# Mutating a nanobody against carbon monoxide dehydrogenase

The target is carbon monoxide dehydrogenase from unclassified Thermoplasmatales, possibly just one domain of it: MQFNGEFEVAAPIKEVYSFLSDIDKIIAIIPDLLSVEKIDANSSRLSVKAGLSFIKGKFNLLFEIKDRKEDDSVAVSARGSGSGSSLDLKASYALRPVDAGKTAVSWNVEMTMGGMVASMGSRVLNGAAEKYIKTLTASFQRSFEDGTKQ

The starting nanobody, numbered sequentially rather than by an antibody scheme: QVQLQESGGGLVQAGGSLRLSCAASGRTFIYFNMGWFRQAPGKEREFVATIDTVRDRTYYTDSVKGRFTISRDNAKNTVYLQMNSLKPDDTAVYYCAAGRAGGRRLTLPESFDYWGQGTQVTVSS

A model of the two together, with the target as the first chain:
Amino acid sequence: MQFNGEFEVAAPIKEVYSFLSDIDKIIAIIPDLLSVEKIDANSSRLSVKAGLSFIKGKFNLLFEIKDRKEDDSVAVSARGSGSGSSLDLKASYALRPVDAGKTAVSWNVEMTMGGMVASMGSRVLNGAAEKYIKTLTASFQRSFEDGTKQ
Amino acid sequence: QVQLQESGGGLVQAGGSLRLSCAASGRTFIYFNMGWFRQAPGKEREFVATIDTVRDRTYYTDSVKGRFTISRDNAKNTVYLQMNSLKPDDTAVYYCAAGRAGGRRLTLPESFDYWGQGTQVTVSS
């Protein structure tokens, strides 16, 4: 499955790159994170709560930053399994300044799922993936907004 | 999992100062927004100060702005609240709180998942 899109962030490109290139900051916004085992500056092993109502339990992921180009792009991967299912995800984020206080983020996600979850059919899987990506994108944007705003 | 333990509360005269500390256990401290909330008897728990983990931005309720300062030391897994120019209205149990980054409203108790036991601050007139 492949997904792509673009969104804007209310921050200068150097701040957005600093966030995306720091594995600890990216991990901080991952939904339903249960545990983290840091391996090094580029990789961590995560445990996350499965978010689908018919899949319960934990998903164990190796999360890695695969490539960094300063103020330009970051590439990541997540690979793992849980609850009879598997995930292999690759994502890239390309940055472009819009103005002094705003950055455009173009993203691409390539995802392969296997085991029990793969039998649900592509429409269900695409819907779940889109919802998760939307949640992450909103959390990323909010990290640069005023925390007191309603 | 995070466990939080407050300390530094006590009795102080109006105009005085106290420094509250909150020690966090576990290896995940750097992934959390941290905050201080307070609760006076018969009242709801209210926002005092928060610091986010992504940008180290600080937020204060209006009644403490300019008097209280929140800070964090990631090496010590500790968050602080320096309280100056204390008033009798500041009398409350002060709670340390931790919440996942990416949560919305840093002024709402619902944005925080882990709470300490509280420490009493009493300001006499």
């Amino acid at each position: 499955m492949q997904f792509n899109g673009e969104f804007e962030v209310a921050a200068p490109i150097k701040e957005v790159y600093s966030f995306l290139s720091d594995i600890d900051k990216i991990i901080a916004i991952i939904p339903d994170l249960l545990s983290v085992e840091k391996i090094d500056a580029n990789s961590s092993r995560l445990s996350v709560k499965a978010g689908l109502s018919f899949i319960k339990g934990k998903f164990n992921l190796l999360f890695e930053i695969k490539d960094r180009k300063e103020d330009d792009s970051v590439a990541v991967s997540a690979r793992g399994s849980g609850s009879g299912s598997s995930l292999d995800l690759k994502a890239s984020y390309a940055l472009r300044p819009v103005d002094a206080g705003k950055t455009a983020v173009s993203w691409n996600v390539e995802m392969t799922m296997g085991g029990m979850v793969a039998s649900m059919g592509s429409r269900v899987l695409n819907g779940a993936a889109e919802k998760y990506i939307k949640t992450l994108t909103a959390s990323f944007q909010r990290s640069f907004e005023d925390g007191t705003k309603q | 999992q995070v466990q939080l333990q407050e300390s530094g509360g006590g009795l102080v005269q109006a105009g005085g100062s106290l420094r509250l500390s909150c020690a966090a256990s576990g290896r995940t401290f750097i992934y959390f927004n941290m905050g201080w909330f307070r609760q006076a008897p018969g009242k709801e728990r209210e926002f005092v100060a928060t610091i986010d983990t992504v940008r180290d931005r600080t937020y204060y309720t209006d009644s403490v702005k300019g008097r209280f300062t929140i800070s964090r030391d990631n090496a010590k897994n500790t968050v602080y609240l320096q309280m100056n120019s204390l008033k009798p209205d500041d009398t409350a149990v002060y709670y340390c709180a931790a919440g996942r980054a990416g949560g919305r409203r840093l002024t709402l108790p619902e944005s925080f998942d882990y709470w300490g036991q509280g420490t009493q601050v009493t300001v006499s007139s």

Every structure and binding verdict here is a prediction from a modeled interface, not a measurement.

1. Do Arg57Tyr and Tyr59His, both in CDR2, give the target a stronger partner than the starting design? No, a far weaker one is predicted. Arg57 only grazes the target, whereas Tyr59 lies against target Gly147 and Thr148 and hydrogen-bonds to the Gly147 backbone. Histidine may be too short for that job, but the mutant has no reliable pose, and either mutation could be responsible.

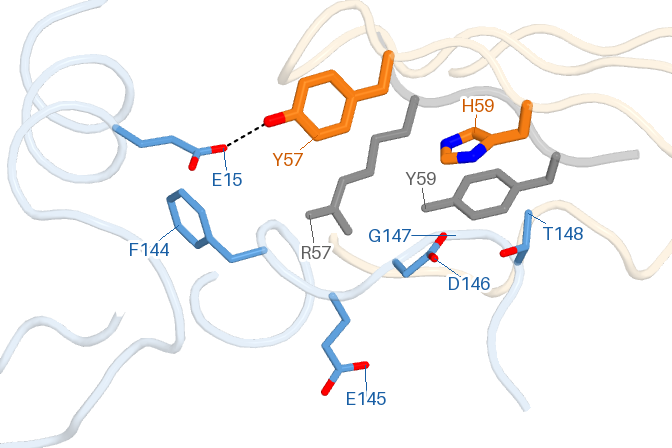
Arg57Tyr and Tyr59His near target Phe144 through Thr148, with old side chains gray, new ones orange and target residues blue. These views use one predicted model apiece and draw its polar contacts as dashes; only those that persist from model to model count as bonds in the text.

2. Does the mutant with Thr28Leu and Arg100Lys show enhanced affinity over the starting design? Yes, predicted affinity is enhanced. In CDR1, Thr28 makes no lasting contact, while leucine rests on the target's Leu33, Ser35 and Val36. In CDR3, lysine keeps arginine's hydrogen bonds to the backbone of target Ala28 and Ile30, but gives up Ile27 and Leu33. The new hydrophobic packing plausibly helps, though this pair cannot separate the two effects. Both mutations carry forward.

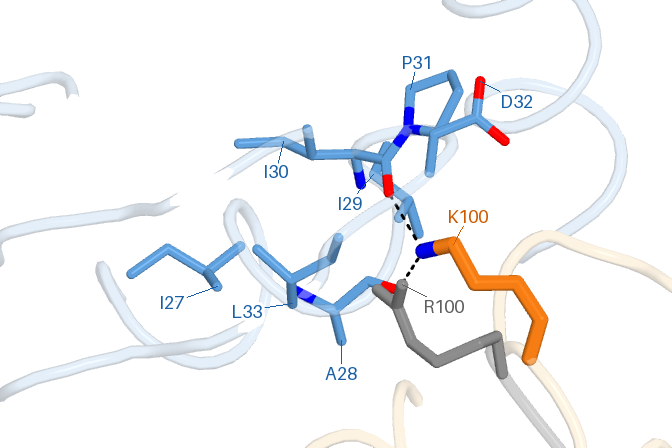
Arg100Lys beside target Ile27 through Leu33.

3. Is Val54Gly a gain, a loss or neutral for binding? A large predicted loss against the best design so far. This CDR2 valine touches the target's Phe19, and glycine has no side chain to do so. Neighboring Arg55 also loses its salt bridge to target Glu15 and its contact with Phe144, suggesting that valine helps seat the loop.

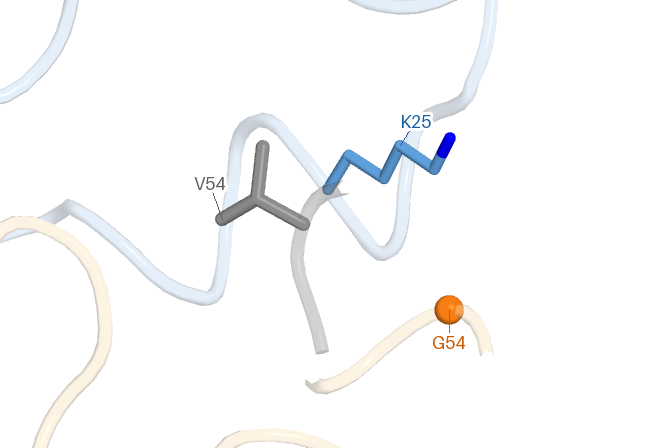
Val54Gly near target Lys25, with the old binder laid onto the new pose.

4. Does the mutant with Gly103Gln and Thr107Asn outperform the best design so far? Yes, it is predicted to bind better. The mutated CDR3 positions explain little: glutamine merely brushes target Arg142, and asparagine sits on Thr148 as threonine did. Elsewhere, the binder's Arg55 leaves target Glu15 and Phe144 to lie on Ser143 and hydrogen-bond to the backbone of Arg142 and Glu145, so the benefit may be indirect. Both mutations are kept.

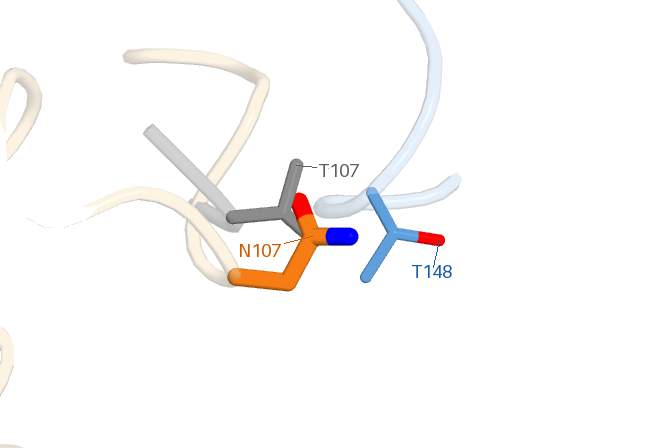
Thr107Asn next to target Thr148.

5. Is binding worse or better with Lys100Ala? Worse, the model predicts. Lysine's positive tip suits the backbone carbonyls of target Ala28 and Ile30, near the end of a helix. Alanine can neither reach them nor donate a side-chain hydrogen bond, which probably explains the decline. The binder's Val54 also loses a backbone hydrogen bond to target Lys25.

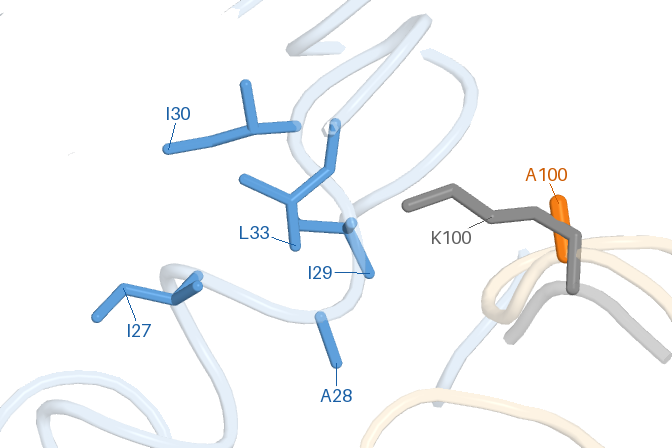
Lys100Ala near target Ile27 through Ile30 and Leu33.

6. What happens to binding if we go with Val54Ile? It is expected to weaken. Isoleucine preserves valine's packing on target Phe19 and Lys25 and its backbone bond to Lys25, and even adds Ser143, so the contacts do not explain the result. With glycine also doing poorly, this spot may be sized for valine.

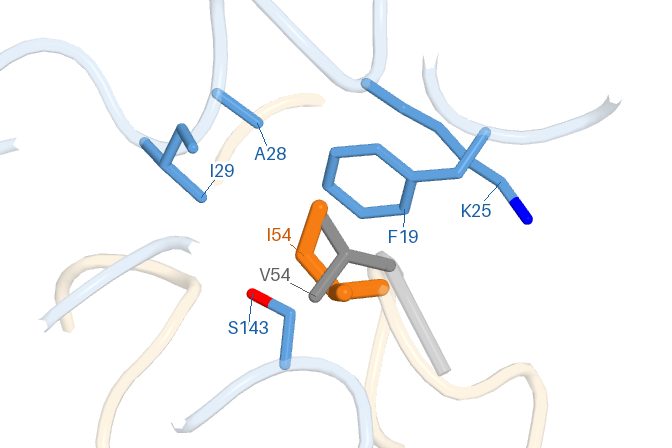
Val54Ile among target Phe19, Lys25, Ala28, Ile29 and Ser143.

7. Do Leu28Tyr and Tyr31His make a stronger partner than the best design so far? No, a much weaker one in the prediction. In that design, Leu28 covers target Leu33 through Val36, while Tyr31 hydrogen-bonds to target Asp24 and packs against it, Ile27, Ala28 and Val36. The mutant finds no convincing pose. A bulky ring at 28, a smaller ring at 31, or both could be the cause.

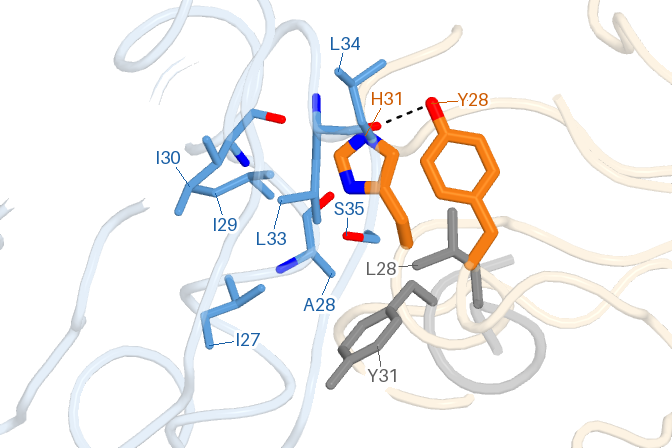
Leu28Tyr and Tyr31His near target Ile27 through Ile30 and Leu33 through Ser35.

8. Does Arg104Gly enhance affinity? No, computed affinity is diminished. This CDR3 arginine sits close to the like-charged target Arg142, but it also packs against that residue and Lys149 and forms a salt bridge with Glu145. Glycine retains only a faint touch on Arg142, and the binder's Arg55 swings back to target Glu15. The lost interactions apparently outweigh any relief from repulsion.

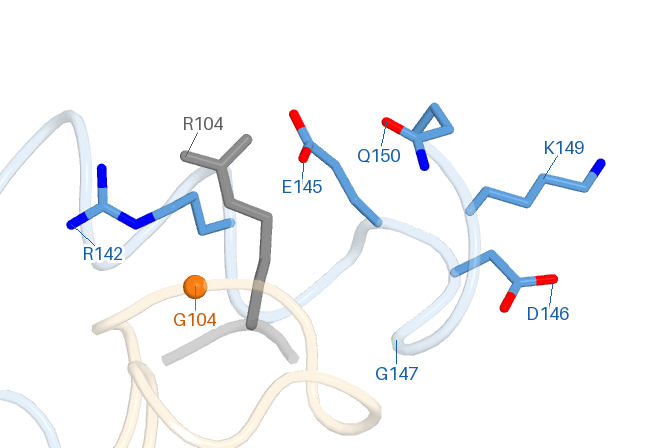
Arg104Gly near target Arg142, Glu145 and Lys149.

9. Do Asp56Gly and Asn107Asp amount to a gain, a loss or no change? A predicted loss. Glycine removes the salt bridge from CDR2's Asp56 to target Lys25, and Val54's backbone bond to that lysine goes too. Aspartate at 107 still rests on target Thr148. The broken bridge is the more obvious suspect, but the added negative charge could also matter.

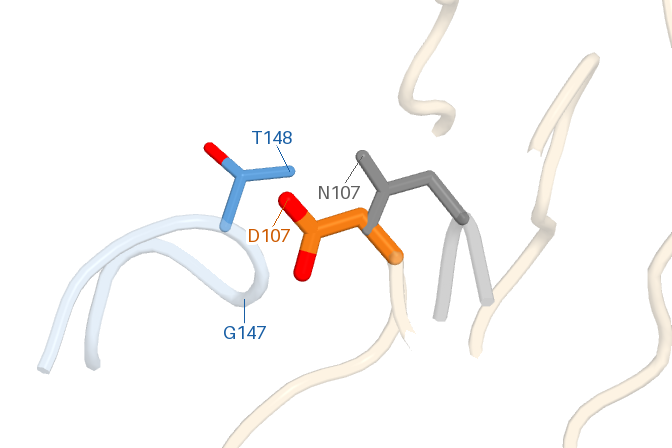
Asn107Asp beside target Gly147 and Thr148.

10. Does Asp56Glu outperform the best design so far? No, it underperforms in modeled binding. The charge is the same, yet glutamate makes no stable contact with target Lys25. Val54 again loses its bond to that lysine, and Arg55 lets go of target Arg142 and Ser143. The salt bridge seems to depend on aspartate's shorter reach.

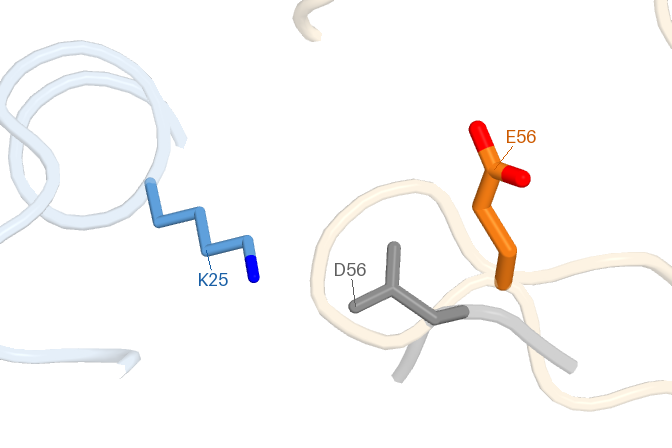
Asp56Glu near target Lys25.

11. Is binding worse or better with Leu28Ser? The prediction is worse. Small, polar serine loses all of leucine's packing on target Leu33 through Val36. The binder's Arg27 picks up a hydrogen bond to the backbone of target Leu34, but that appears not to replace a hydrophobic side chain here.

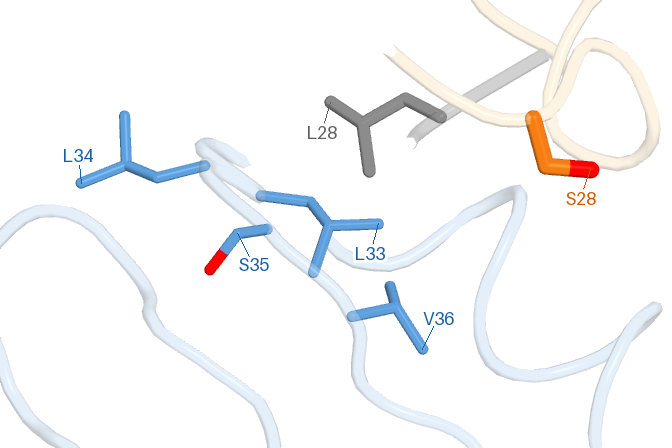
Leu28Ser facing target Leu33 through Val36.

12. What happens to binding with Leu28Ile? Nothing really; predicted binding is roughly unchanged. Isoleucine packs only on target Ser35, a smaller footprint than leucine's. Set beside serine, this suggests that having a medium-sized hydrophobic group matters more than exactly which residues it touches. Leucine stays.

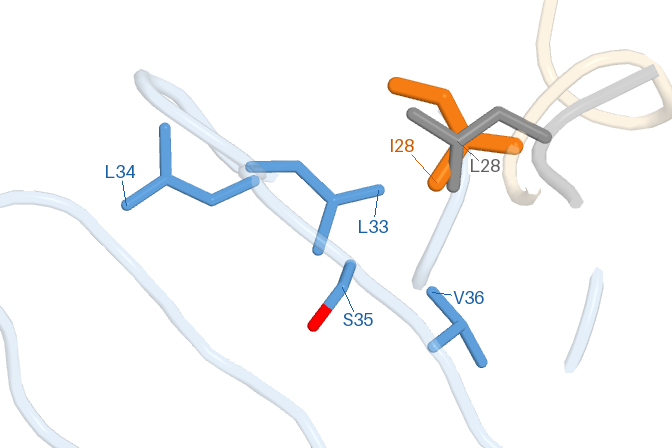
Leu28Ile facing target Leu33 through Val36.

13. Do Ala101Pro and Gly102Asp give the target a stronger partner? No, the model predicts a far weaker one, with no dependable pose. In the best design so far, Ala101 sits against target Ala28, and the Gly102 backbone hydrogen-bonds to target Arg142. Proline could distort this stretch of CDR3 and aspartate could crowd it, but their effects cannot be separated.

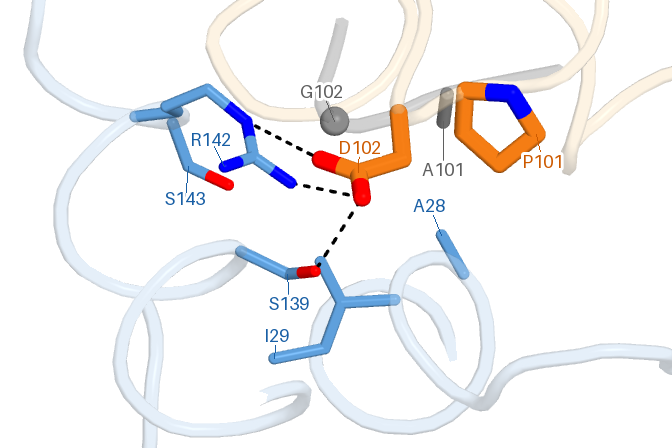
Ala101Pro and Gly102Asp near target Ala28, Ile29, Ser139, Arg142 and Ser143.

14. Does Phe32Leu show enhanced affinity over the best design so far? Yes, computed affinity rises. Neither side chain at this CDR1 position makes sustained contact with the target, and the binder's Leu28 actually loses target Val36. The contacts offer no explanation, though leucine might let the nanobody's loops settle differently. The mutation carries forward.

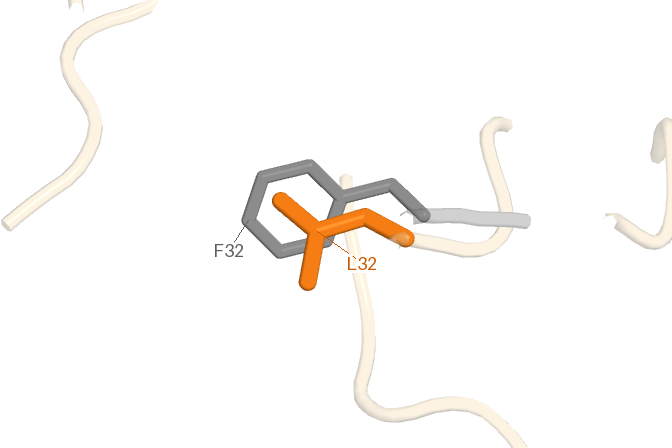
Phe32Leu, with no target residue close enough to be drawn.

15. Is Lys100Arg a gain, a loss or neutral? A loss in predicted binding. Restoring arginine keeps the hydrogen bonds to the backbone of target Ala28 and Ile30, but shifts the packing from Ile29 to Leu33. Both residues supply the donor that alanine lacks, so lysine's edge may come from its slimmer tip fitting better.

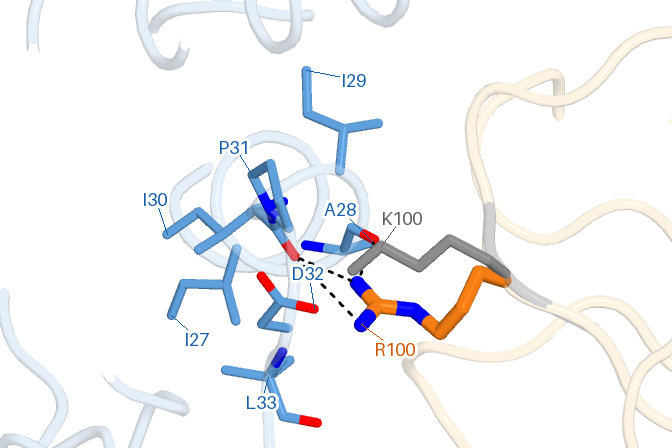
Lys100Arg beside target Ile27 through Leu33.

16. Does the mutant with Tyr59Asp and Gly102Glu outperform the best design so far? No, its predicted binding falls far short, and no credible pose emerges. The mutations replace the ring that lies on target Gly147 and Thr148 and the glycine whose backbone bonds to target Arg142. Either could be responsible, and two new acids may also be unwelcome near the target's Glu145 and Asp146.

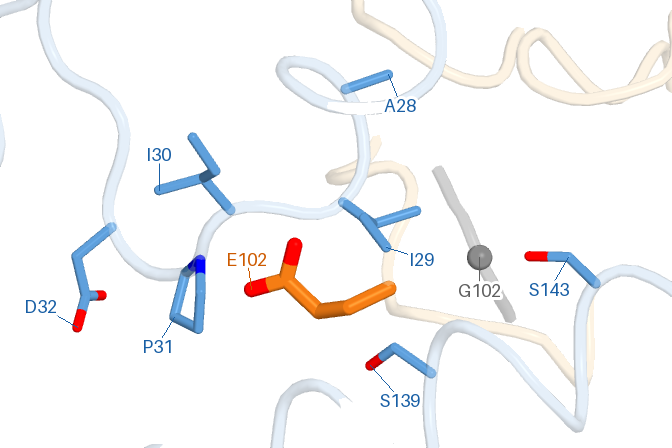
Gly102Glu near target Ala28 through Asp32, Ser139 and Ser143.

The best design overall is mutant 14, which carries Thr28Leu, Phe32Leu, Arg100Lys, Gly103Gln and Thr107Asn. It has a confidently modeled interface and is predicted to bind far better than the starting nanobody.

Its sequence: QVQLQESGGGLVQAGGSLRLSCAASGRLFIYLNMGWFRQAPGKEREFVATIDTVRDRTYYTDSVKGRFTISRDNAKNTVYLQMNSLKPDDTAVYYCAAGKAGQRRLNLPESFDYWGQGTQVTVSS

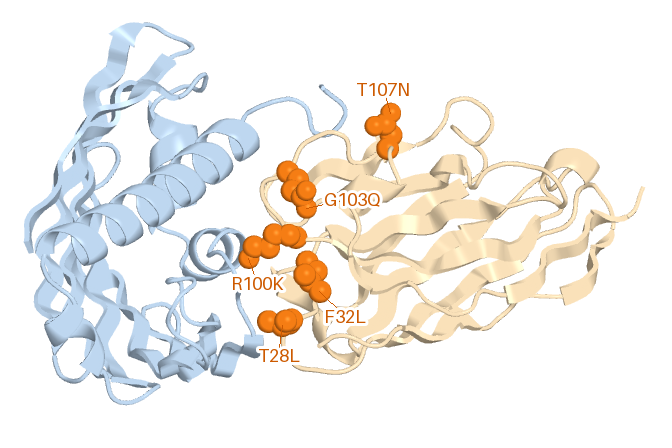
The whole final complex, with the target pale blue, the binder pale orange and side chains that differ from the start as orange spheres.

So what does this target want? Along its Asp24 to Val36 stretch, the predictions favor leucine or isoleucine at binder position 28 for packing, and lysine at 100 for bonding to the backbone of Ala28 and Ile30. They favor valine at 54 against the target's Phe19, and aspartate at 56 paired with its Lys25. At the target's C-terminal end, they favor arginine at binder position 104, bridging to Glu145, while the binder's Arg55, Arg105 and Leu106 hydrogen-bond to the target's backbone. Leucine at 32 and the Gln103 and Asn107 pair are also favored, for less evident reasons.

The predictions argue against stripping the side chains at binder positions 28, 54, 100 and 104, and against even modest enlargements at 54, 56 and 100. The binder's Tyr31, Tyr59, Ala101 and Gly102 look safest left alone: every mutant that changes one loses a reliable pose, although each of those mutants carries two mutations.